# Side-chain requirements for a minibinder against an allene oxide cyclase barrel-like domain

The binder covers a stretch of strands and loops on its target, an allene oxide cyclase barrel-like domain-containing protein from Actinomycetes. This surface takes in both ends of the target chain and mixes hydrophobic side chains with charged ones. All structures and binding effects described here are predicted by computation, and none is measured.

Target sequence: MADLIVLRVPNEVVVKVVDDVVDLTDPQIGQSGVFDDELYDPDGKLIGTSHGSFRIEYVRPGDGGLLTYYSEDLTLDDGTIHAEGWADFNDVRTSKWVYYPATGTGGRYEGLTGFRTWRMTGVRAAAEARILLAE

Starting binder, 91 residues: MIRRRTFRLSPDAIAEVDIDGEFVAIRVTKRGRIFRVVAILSEDPDEKPVVFYRPPPGADPAAYIHEARDLVSALLARLKREYLEELAAAQ

The two are predicted to dock like this:
Amino acid sequence: MADLIVLRVPNEVVVKVVDDVVDLTDPQIGQSGVFDDELYDPDGKLIGTSHGSFRIEYVRPGDGGLLTYYSEDLTLDDGTIHAEGWADFNDVRTSKWVYYPATGTGGRYEGLTGFRTWRMTGVRAAAEARILLAE
Amino acid sequence: MIRRRTFRLSPDAIAEVDIDGEFVAIRVTKRGRIFRVVAILSEDPDEKPVVFYRPPPGADPAAYIHEARDLVSALLARLKREYLEELAAAQ
């Protein structure tokens, strides 16, 4: 049985983002962006980067959630991870935790599956994140 | 940092659990079949755990997930309650 791997990223810094979300308090269907982030571990060490994108796709019936599709490729010192899935942009913009599936694609993480989870801690600037993978 | 625990879920089902704070990975063995679950135990008592079920290739995903959920639902509730008790005790 493989052990649980938990990557704790208390500081994920947005190095570059290009998006068309004009008003964060009024996000719109069809708005999208691409981002490049640096991932720092609890000791402040740079352990990797993420290159990803998002697009706000539709309003969820029932609660008005803004279903937004994220897709990310993470390059870490000891391997690679792909994460993609749905998040509610209302959770993103109010700094709630969002999460979507993650799969190890190389190195230490190859073949493992789990979650990429994060919350915004600074608009277009920073997030707190965790990645958990298991066999 | 990672704790391993074992739970007997029923006479024919054993769960092995890896725990790191709010994060858990559960492997249930029942009659030679293996069910794998990863979950996040929310610090918010009103939020349900976020759960990812990992059907193997060739399985019917819906049937696998249904059985896995039934096998682990009580265990997840117990693990969440224990996690919240640990947080409260750390004040």
């Amino acid at each position: 049985m493989a052990d649980l791997i938990v990557l704790r990223v208390p500081n994920e810094v947005v190095v570059k983002v290009v998006d068309d979300v004009v008003d964060l308090t009024d996000p719109q269907i069809g708005q999208s962006g691409v981002f490049d982030d640096e991932l720092y571990d609890p000791d402040g060490k740079l352990i990797g980067t993420s290159h990803g994108s998002f697009r706000i796709e539709y309003v969820r019936p029932g609660d008005g959630g803004l279903l937004t599709y994220y897709s990310e490729d993470l390059t870490l010192d000891d391997g690679t991870i792909h994460a993609e899935g749905w998040a509610d942009f209302n959770d993103v913009r109010t700094s709630k935790w969002v999460y979507y599936p993650a799969t190890g694609t190389g190195g230490r993480y190859e073949g493992l599956t789990g979650f990429r989870t994060w919350r915004m801690t600074g608009v277009r600037a920073a997030a707190e994140a965790r990645i958990l993978l298991a066999e | 940092m990672i704790r391993r625990r074992t739970f007997r879920l029923s006479p024919d089902a054993i769960a092995e659990v890896d725990i790191d704070g709010e994060f858990v990975a559960i492997r249930v063995t029942k009659r030679g079949r293996i069910f794998r679950v990863v979950a996040i135990l929310s610090e918010d008592p009103d939020e349900k755990p976020v759960v990812f079920y990992r059907p193997p290739p060739g399985a019917d995903p819906a049937a696998y997930i249904h059985e896995a959920r039934d096998l682990v639902s009580a265990l997840l509730a117990r693990l969440k309650r224990e996690y919240l008790e640990e947080l409260a005790a750390a004040q």

Each round alters the best design so far and is judged against it. Substitutions always refer to the binder.

## The central strands and their surroundings

Gly21Ala leaves predicted affinity essentially unchanged. The loop glycine has no stable contact with the target, and the added methyl group only grazes target Arg8. The starting design is retained.

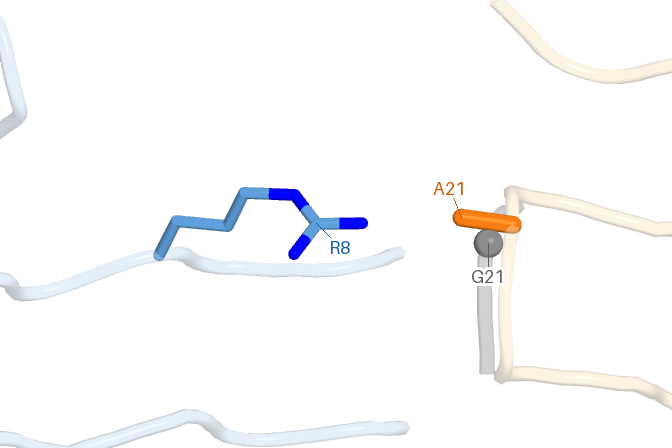
Gly21Ala beside target Arg8, with the old side chain in gray, the new one in orange and target residues in blue. The close-ups each come from a single predicted structure, whose polar contacts are dashed; the text counts only contacts that most of the models share.

Val38Glu brings a large predicted loss. In the fourth strand, valine rests against target Leu132, whereas the glutamate variant cannot be placed reliably on the target. Burying a carboxylate against a hydrophobic surface is a likely cause.

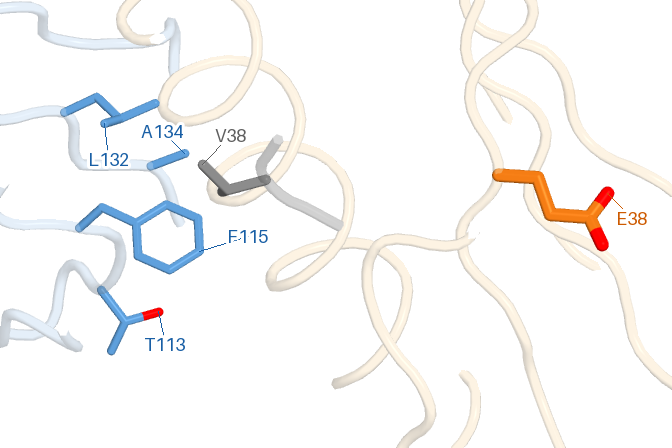
Val38Glu, laid onto the earlier design's pose, with target Thr113, Phe115, Leu132 and Ala134.

With Lys30Tyr, predicted affinity rises, and the variant becomes the best design so far. Neither residue at this third-strand position touches the target consistently, so the contacts do not explain the gain. Tyrosine generally favors strands and may act through the binder's own fold.

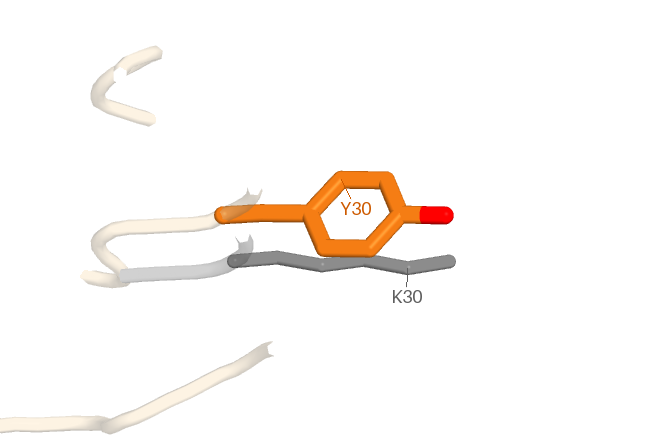
Lys30Tyr, with no target residue close enough to be drawn.

Ala74Asp makes no appreciable predicted difference and is not kept. Both residues at this helical position stay clear of the target, although binder Ile40 picks up a contact with target Thr117.

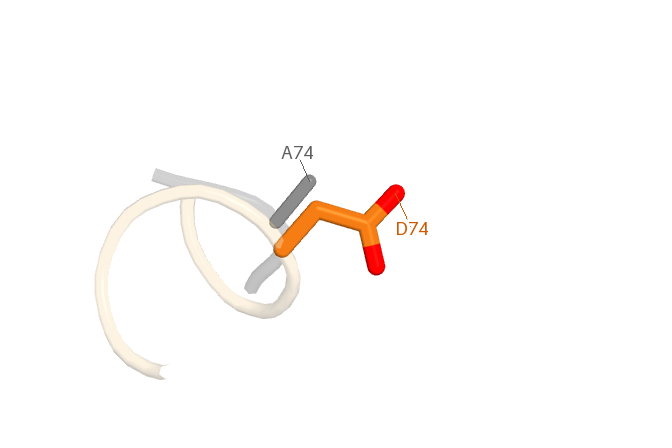
Ala74Asp, with no target residue within drawing range.

Predicted affinity also holds steady with Phe23Asp. The third-strand phenylalanine lies against target Val6, Arg8, Arg130 and Leu132. Aspartate still touches Val6 and Leu132 and forms salt bridges with both arginines, while binder Asp20 loses contact with Val6. Charge pairing appears to compensate for the missing ring, but with no net gain, phenylalanine stays.

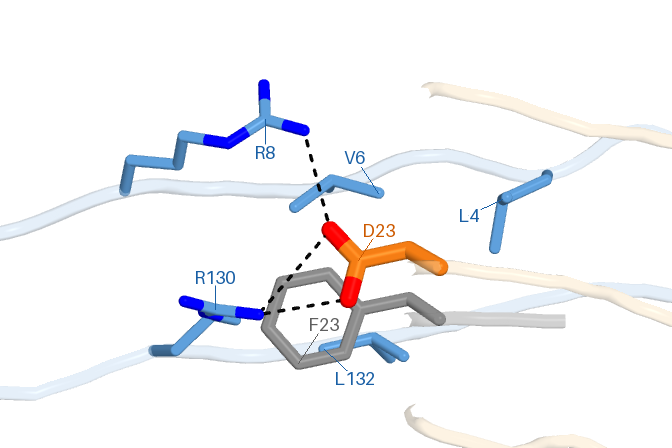
Phe23Asp among target Leu4, Val6, Arg8, Arg130 and Leu132.

Val51Ile is neutral in the prediction and is set aside. The fifth-strand valine makes no lasting target contact, and the longer isoleucine merely brushes target Phe115. A new contact between binder Ile40 and target Leu132 brings no evident benefit.

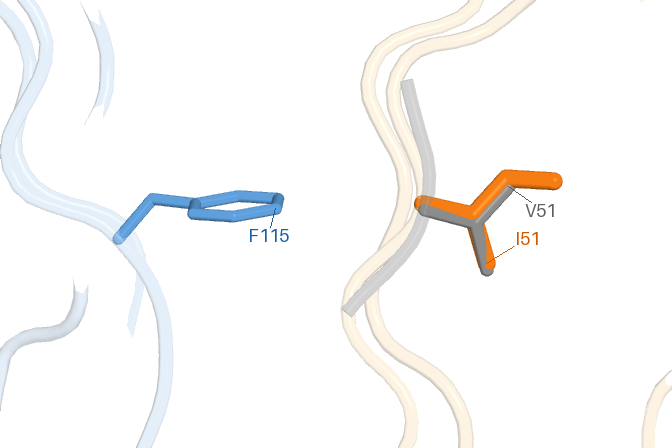
Val51Ile near target Phe115.

Together, Phe23Val and Arg54Ala produce a large predicted loss. Val23 keeps target Val6 and Leu132 but no longer reaches Arg8 or Arg130. In the loop after the fifth strand, Arg54 hydrogen-bonds to the backbone of target Thr113, Ala134 and Glu135, while alanine only touches Phe115. The binder shifts, and its Asp18 and Arg36 also lose hydrogen bonds to the target backbone. This round cannot apportion the loss between the substitutions.

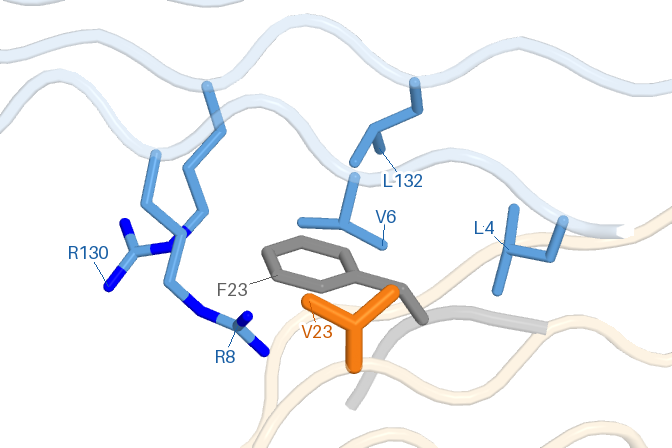
Phe23Val, made alongside Arg54Ala, with target Leu4, Val6, Arg8, Arg130 and Leu132.

Val51Lys leaves predicted affinity where it was, so valine remains. Lysine likewise makes no stable target contact, though a salt bridge appears between binder Lys48 and target Asp91. Tolerance of both isoleucine and lysine suggests that position 51 contributes little.

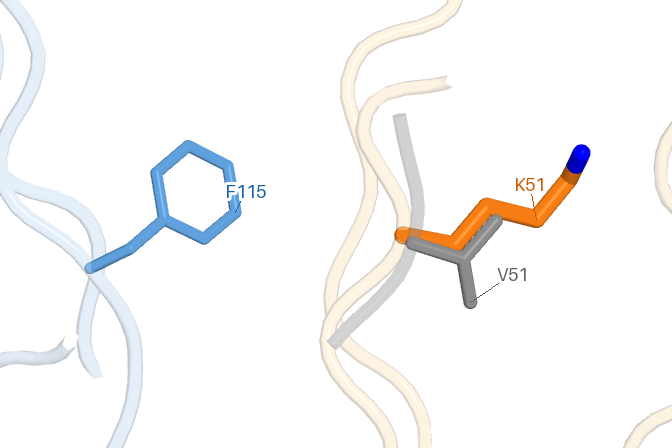
Val51Lys near target Phe115.

## Around the target's termini and arginine pair

Predicted affinity falls with Ile2Asp. The loop isoleucine touches target Leu4, and aspartate does not. Binder Arg27 also loses target Met1, and binder Arg54 its packing against Ala134, although Val38 gains target Gly114. A negative charge may be unwelcome near the end of the target that carries Asp3.

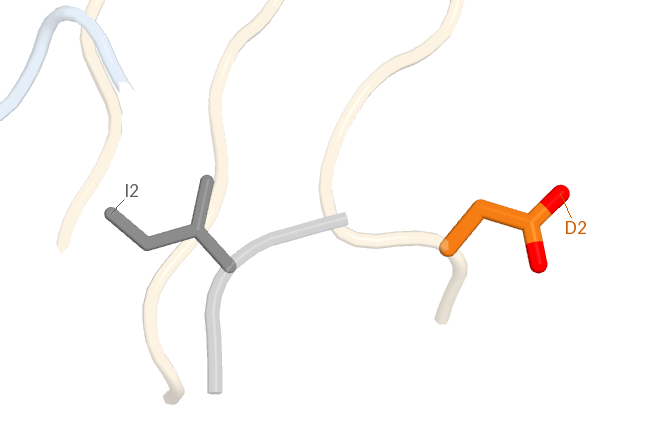
Ile2Asp, with the old binder laid onto the new pose and no target residue near enough to be drawn.

The pair Arg4Tyr and Glu22Asp gives a large predicted loss. First-strand Arg4 forms a salt bridge with target Asp3, whereas tyrosine makes only glancing contact with Ala2. The shorter Asp22 preserves its loop's salt bridge to target Arg130. Hydrogen bonds from binder Asp18 and Arg54 to the backbone of target Leu4 and Thr113, respectively, disappear. The broken charge pair is a plausible cause, but neither substitution is tested alone.

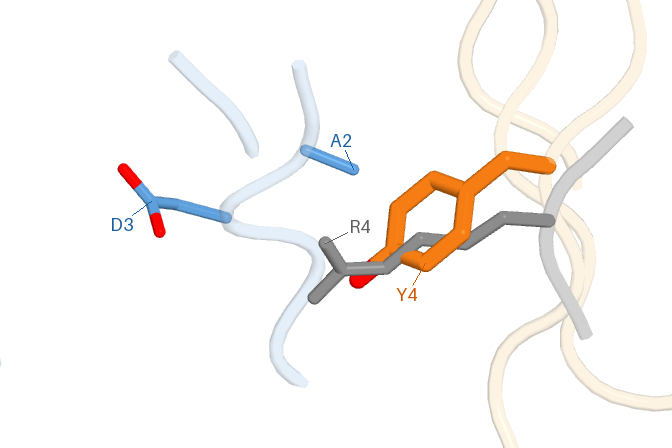
Arg4Tyr, made alongside Glu22Asp, with target Ala2 and Asp3.

When Glu22Asp is combined with Arg36Gln, predicted affinity falls sharply. Beforehand, Glu22 pairs with target Arg130, and fourth-strand Arg36 lies against the C-terminal Glu135 and bonds to its backbone. The variant has no dependable modelled placement. Removing a positive charge beside an acidic terminus could be costly, but Glu22Asp, shared with the previous round, may also be responsible.

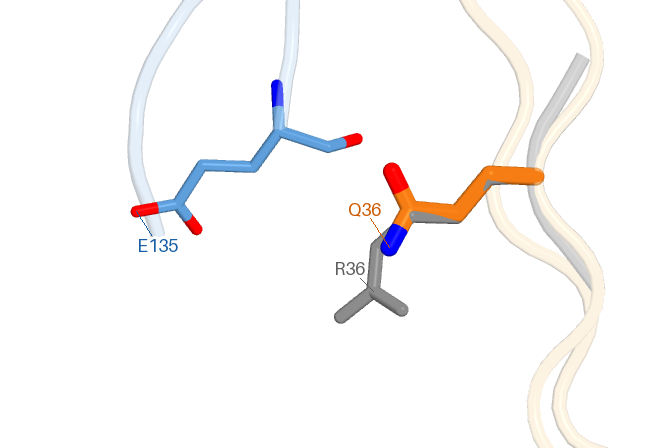
Arg36Gln, made alongside Glu22Asp and laid onto the earlier design's pose, with target Glu135.

Arg54Glu on its own causes a large predicted loss. Glutamate still touches and hydrogen-bonds to target Thr113, but forfeits arginine's bonds to the backbone of Thr113, Ala134 and Glu135. A carboxylate cannot donate hydrogen bonds to backbone carbonyls and is probably repelled by the acidic terminus.

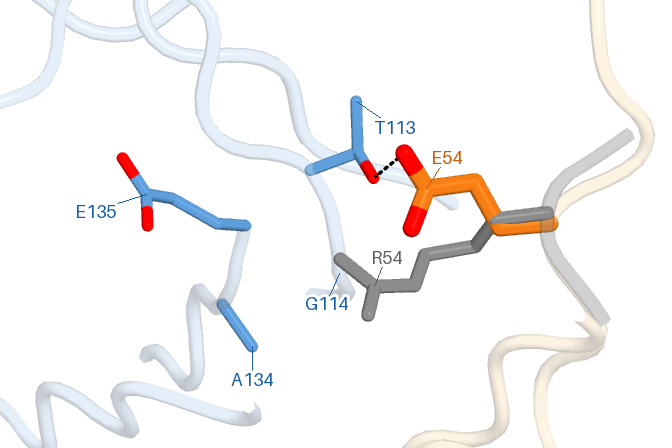
Arg54Glu with target Thr113, Gly114, Ala134 and Glu135.

Asp18Ala with Arg54Tyr yields a predicted loss. In the second strand, alanine removes a like-charge approach to target Asp3 and touches Ala2 and Leu4, but gives up the hydrogen bond to the Leu4 backbone. Tyr54 lies against target Thr113 and Gly114 and bonds to the Gly114 backbone, leaving Ala134 and Glu135 unengaged. The two effects cannot be separated, though the result fits a preference for arginine's reach and multiple hydrogen-bond donors.

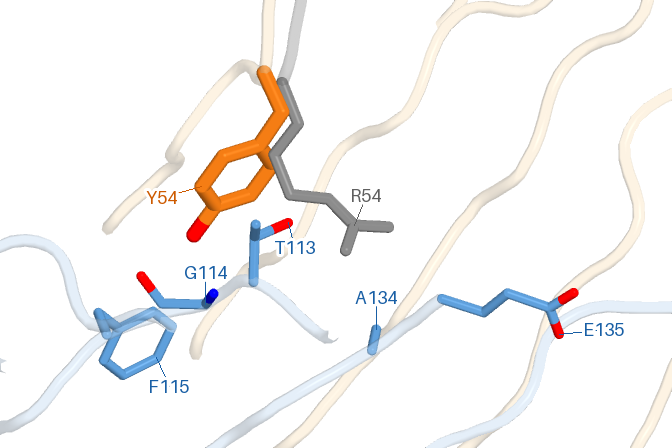
Arg54Tyr, made alongside Asp18Ala, with target Thr113, Gly114, Phe115, Ala134 and Glu135.

Ile2Leu has no clear effect on predicted affinity and is not adopted. Like aspartate, leucine loses the contact with target Leu4. That contact therefore seems dispensable, and the earlier loss more likely reflects aspartate's charge or polarity.

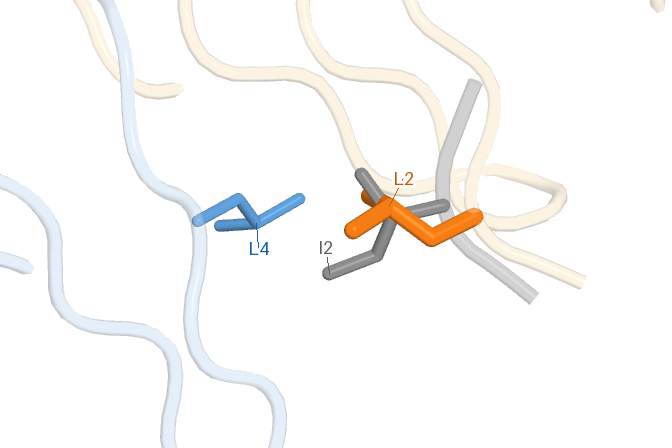
Ile2Leu near target Leu4.

Tested alone, Phe23Val gives a large predicted loss. Valine touches target Leu4, Val6 and Leu132 but neither arginine. Binder Asp20 and Glu22 make new contacts with target Arg8, while Asp18 loses its bond to Leu4 and Val38 parts from Phe115 and Leu132. Since aspartate is tolerated, position 23 apparently needs to engage the arginine patch, by either a ring or a charge.

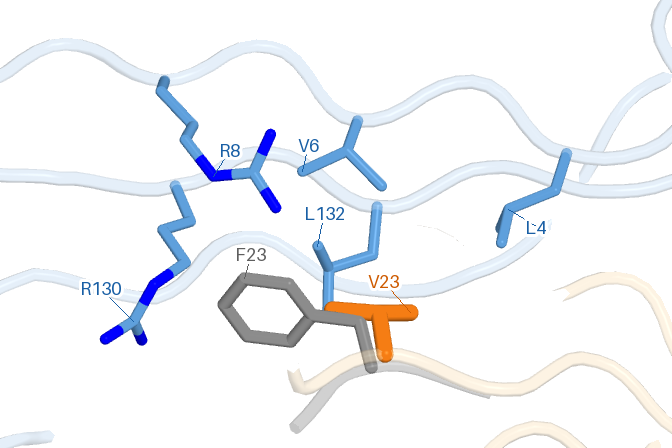
Phe23Val among target Leu4, Val6, Arg8, Arg130 and Leu132.

## The fifth strand and the loop facing Arg130

Phe52Arg delivers a predicted gain and is carried forward with Tyr30. Arginine preserves the ring's contacts with target Pro101, Gly114 and Phe115 and adds hydrogen bonds to the backbone of Ala102 and Gly114. Its aliphatic stem probably supplies packing while its tip satisfies exposed carbonyls. Elsewhere, binder Arg36 trades its backbone bond to target Glu135 for a salt bridge, and binder Phe23 and Arg54 lose, respectively, contact with target Arg8 and the Thr113 backbone bond.

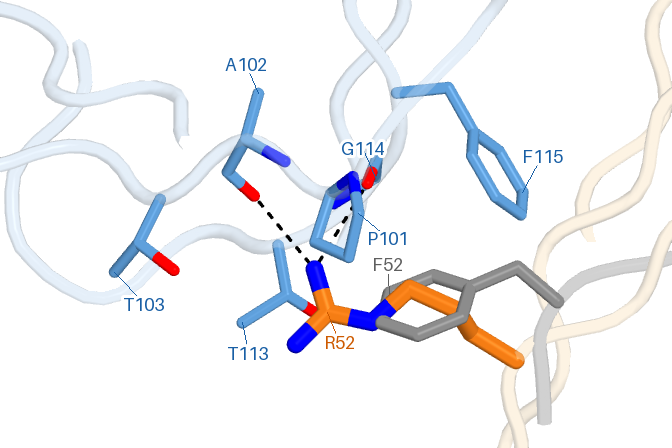
Phe52Arg with target Pro101, Ala102, Thr103, Thr113, Gly114 and Phe115.

Predicted affinity rises with Glu22Gln and Val50Ile together, and both are kept. Gln22 replaces the salt bridge to target Arg130 with a hydrogen bond. Fifth-strand Ile50 meets the same target rings as valine, Tyr99 and Phe115, and may fill the space more closely. Neither substitution can be credited individually.

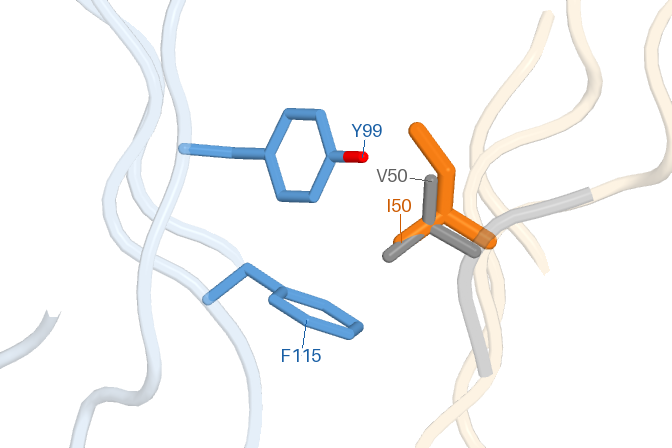
Val50Ile, made alongside Glu22Gln, against target Tyr99 and Phe115.

## The resulting interface

The best design overall carries Glu22Gln, Lys30Tyr, Val50Ile and Phe52Arg. It shows a large predicted gain over the start, and its interface is modelled with confidence.

Final binder: MIRRRTFRLSPDAIAEVDIDGQFVAIRVTYRGRIFRVVAILSEDPDEKPIVRYRPPPGADPAAYIHEARDLVSALLARLKREYLEELAAAQ

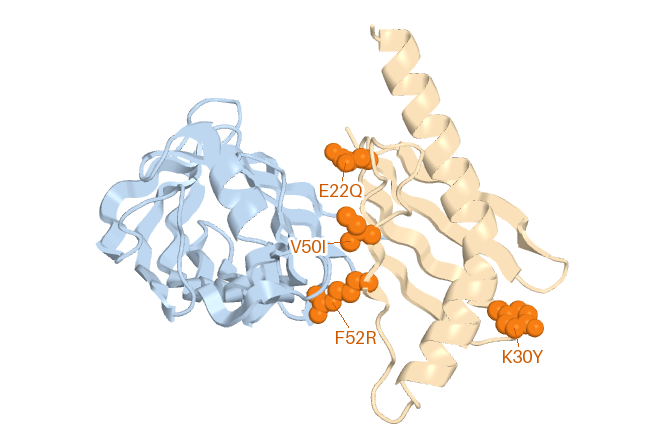
The final complex, with the target in pale blue, the binder in pale orange and side chains that differ from the start as orange spheres.

The predictions favor a hydrophobic center, with binder Val38, Ile40 and Ile50 covering the region of target Tyr99, Gly114, Phe115 and Leu132. Position 23 is best served by a side chain that reaches the target's arginine patch, particularly Arg130, as phenylalanine and aspartate do. Beside it, neutral glutamine at position 22 is compatible with a predicted gain.

Around this center, the predictions favor long hydrogen-bond donors: Arg52 for the backbone of target Ala102 and Gly114, and Arg54 between target Gly111, Thr113 and the C-terminus. Tyr30 is favored despite having no steady target contact. Binder Arg4, Asp18 and Arg36 are reasonable to retain, though the evidence comes only from paired substitutions, while positions 21, 51 and 74 tolerate the changes tried. The predictions argue against aspartate at position 2, valine at 23 and, just as strongly as that valine, glutamate at 38 or 54.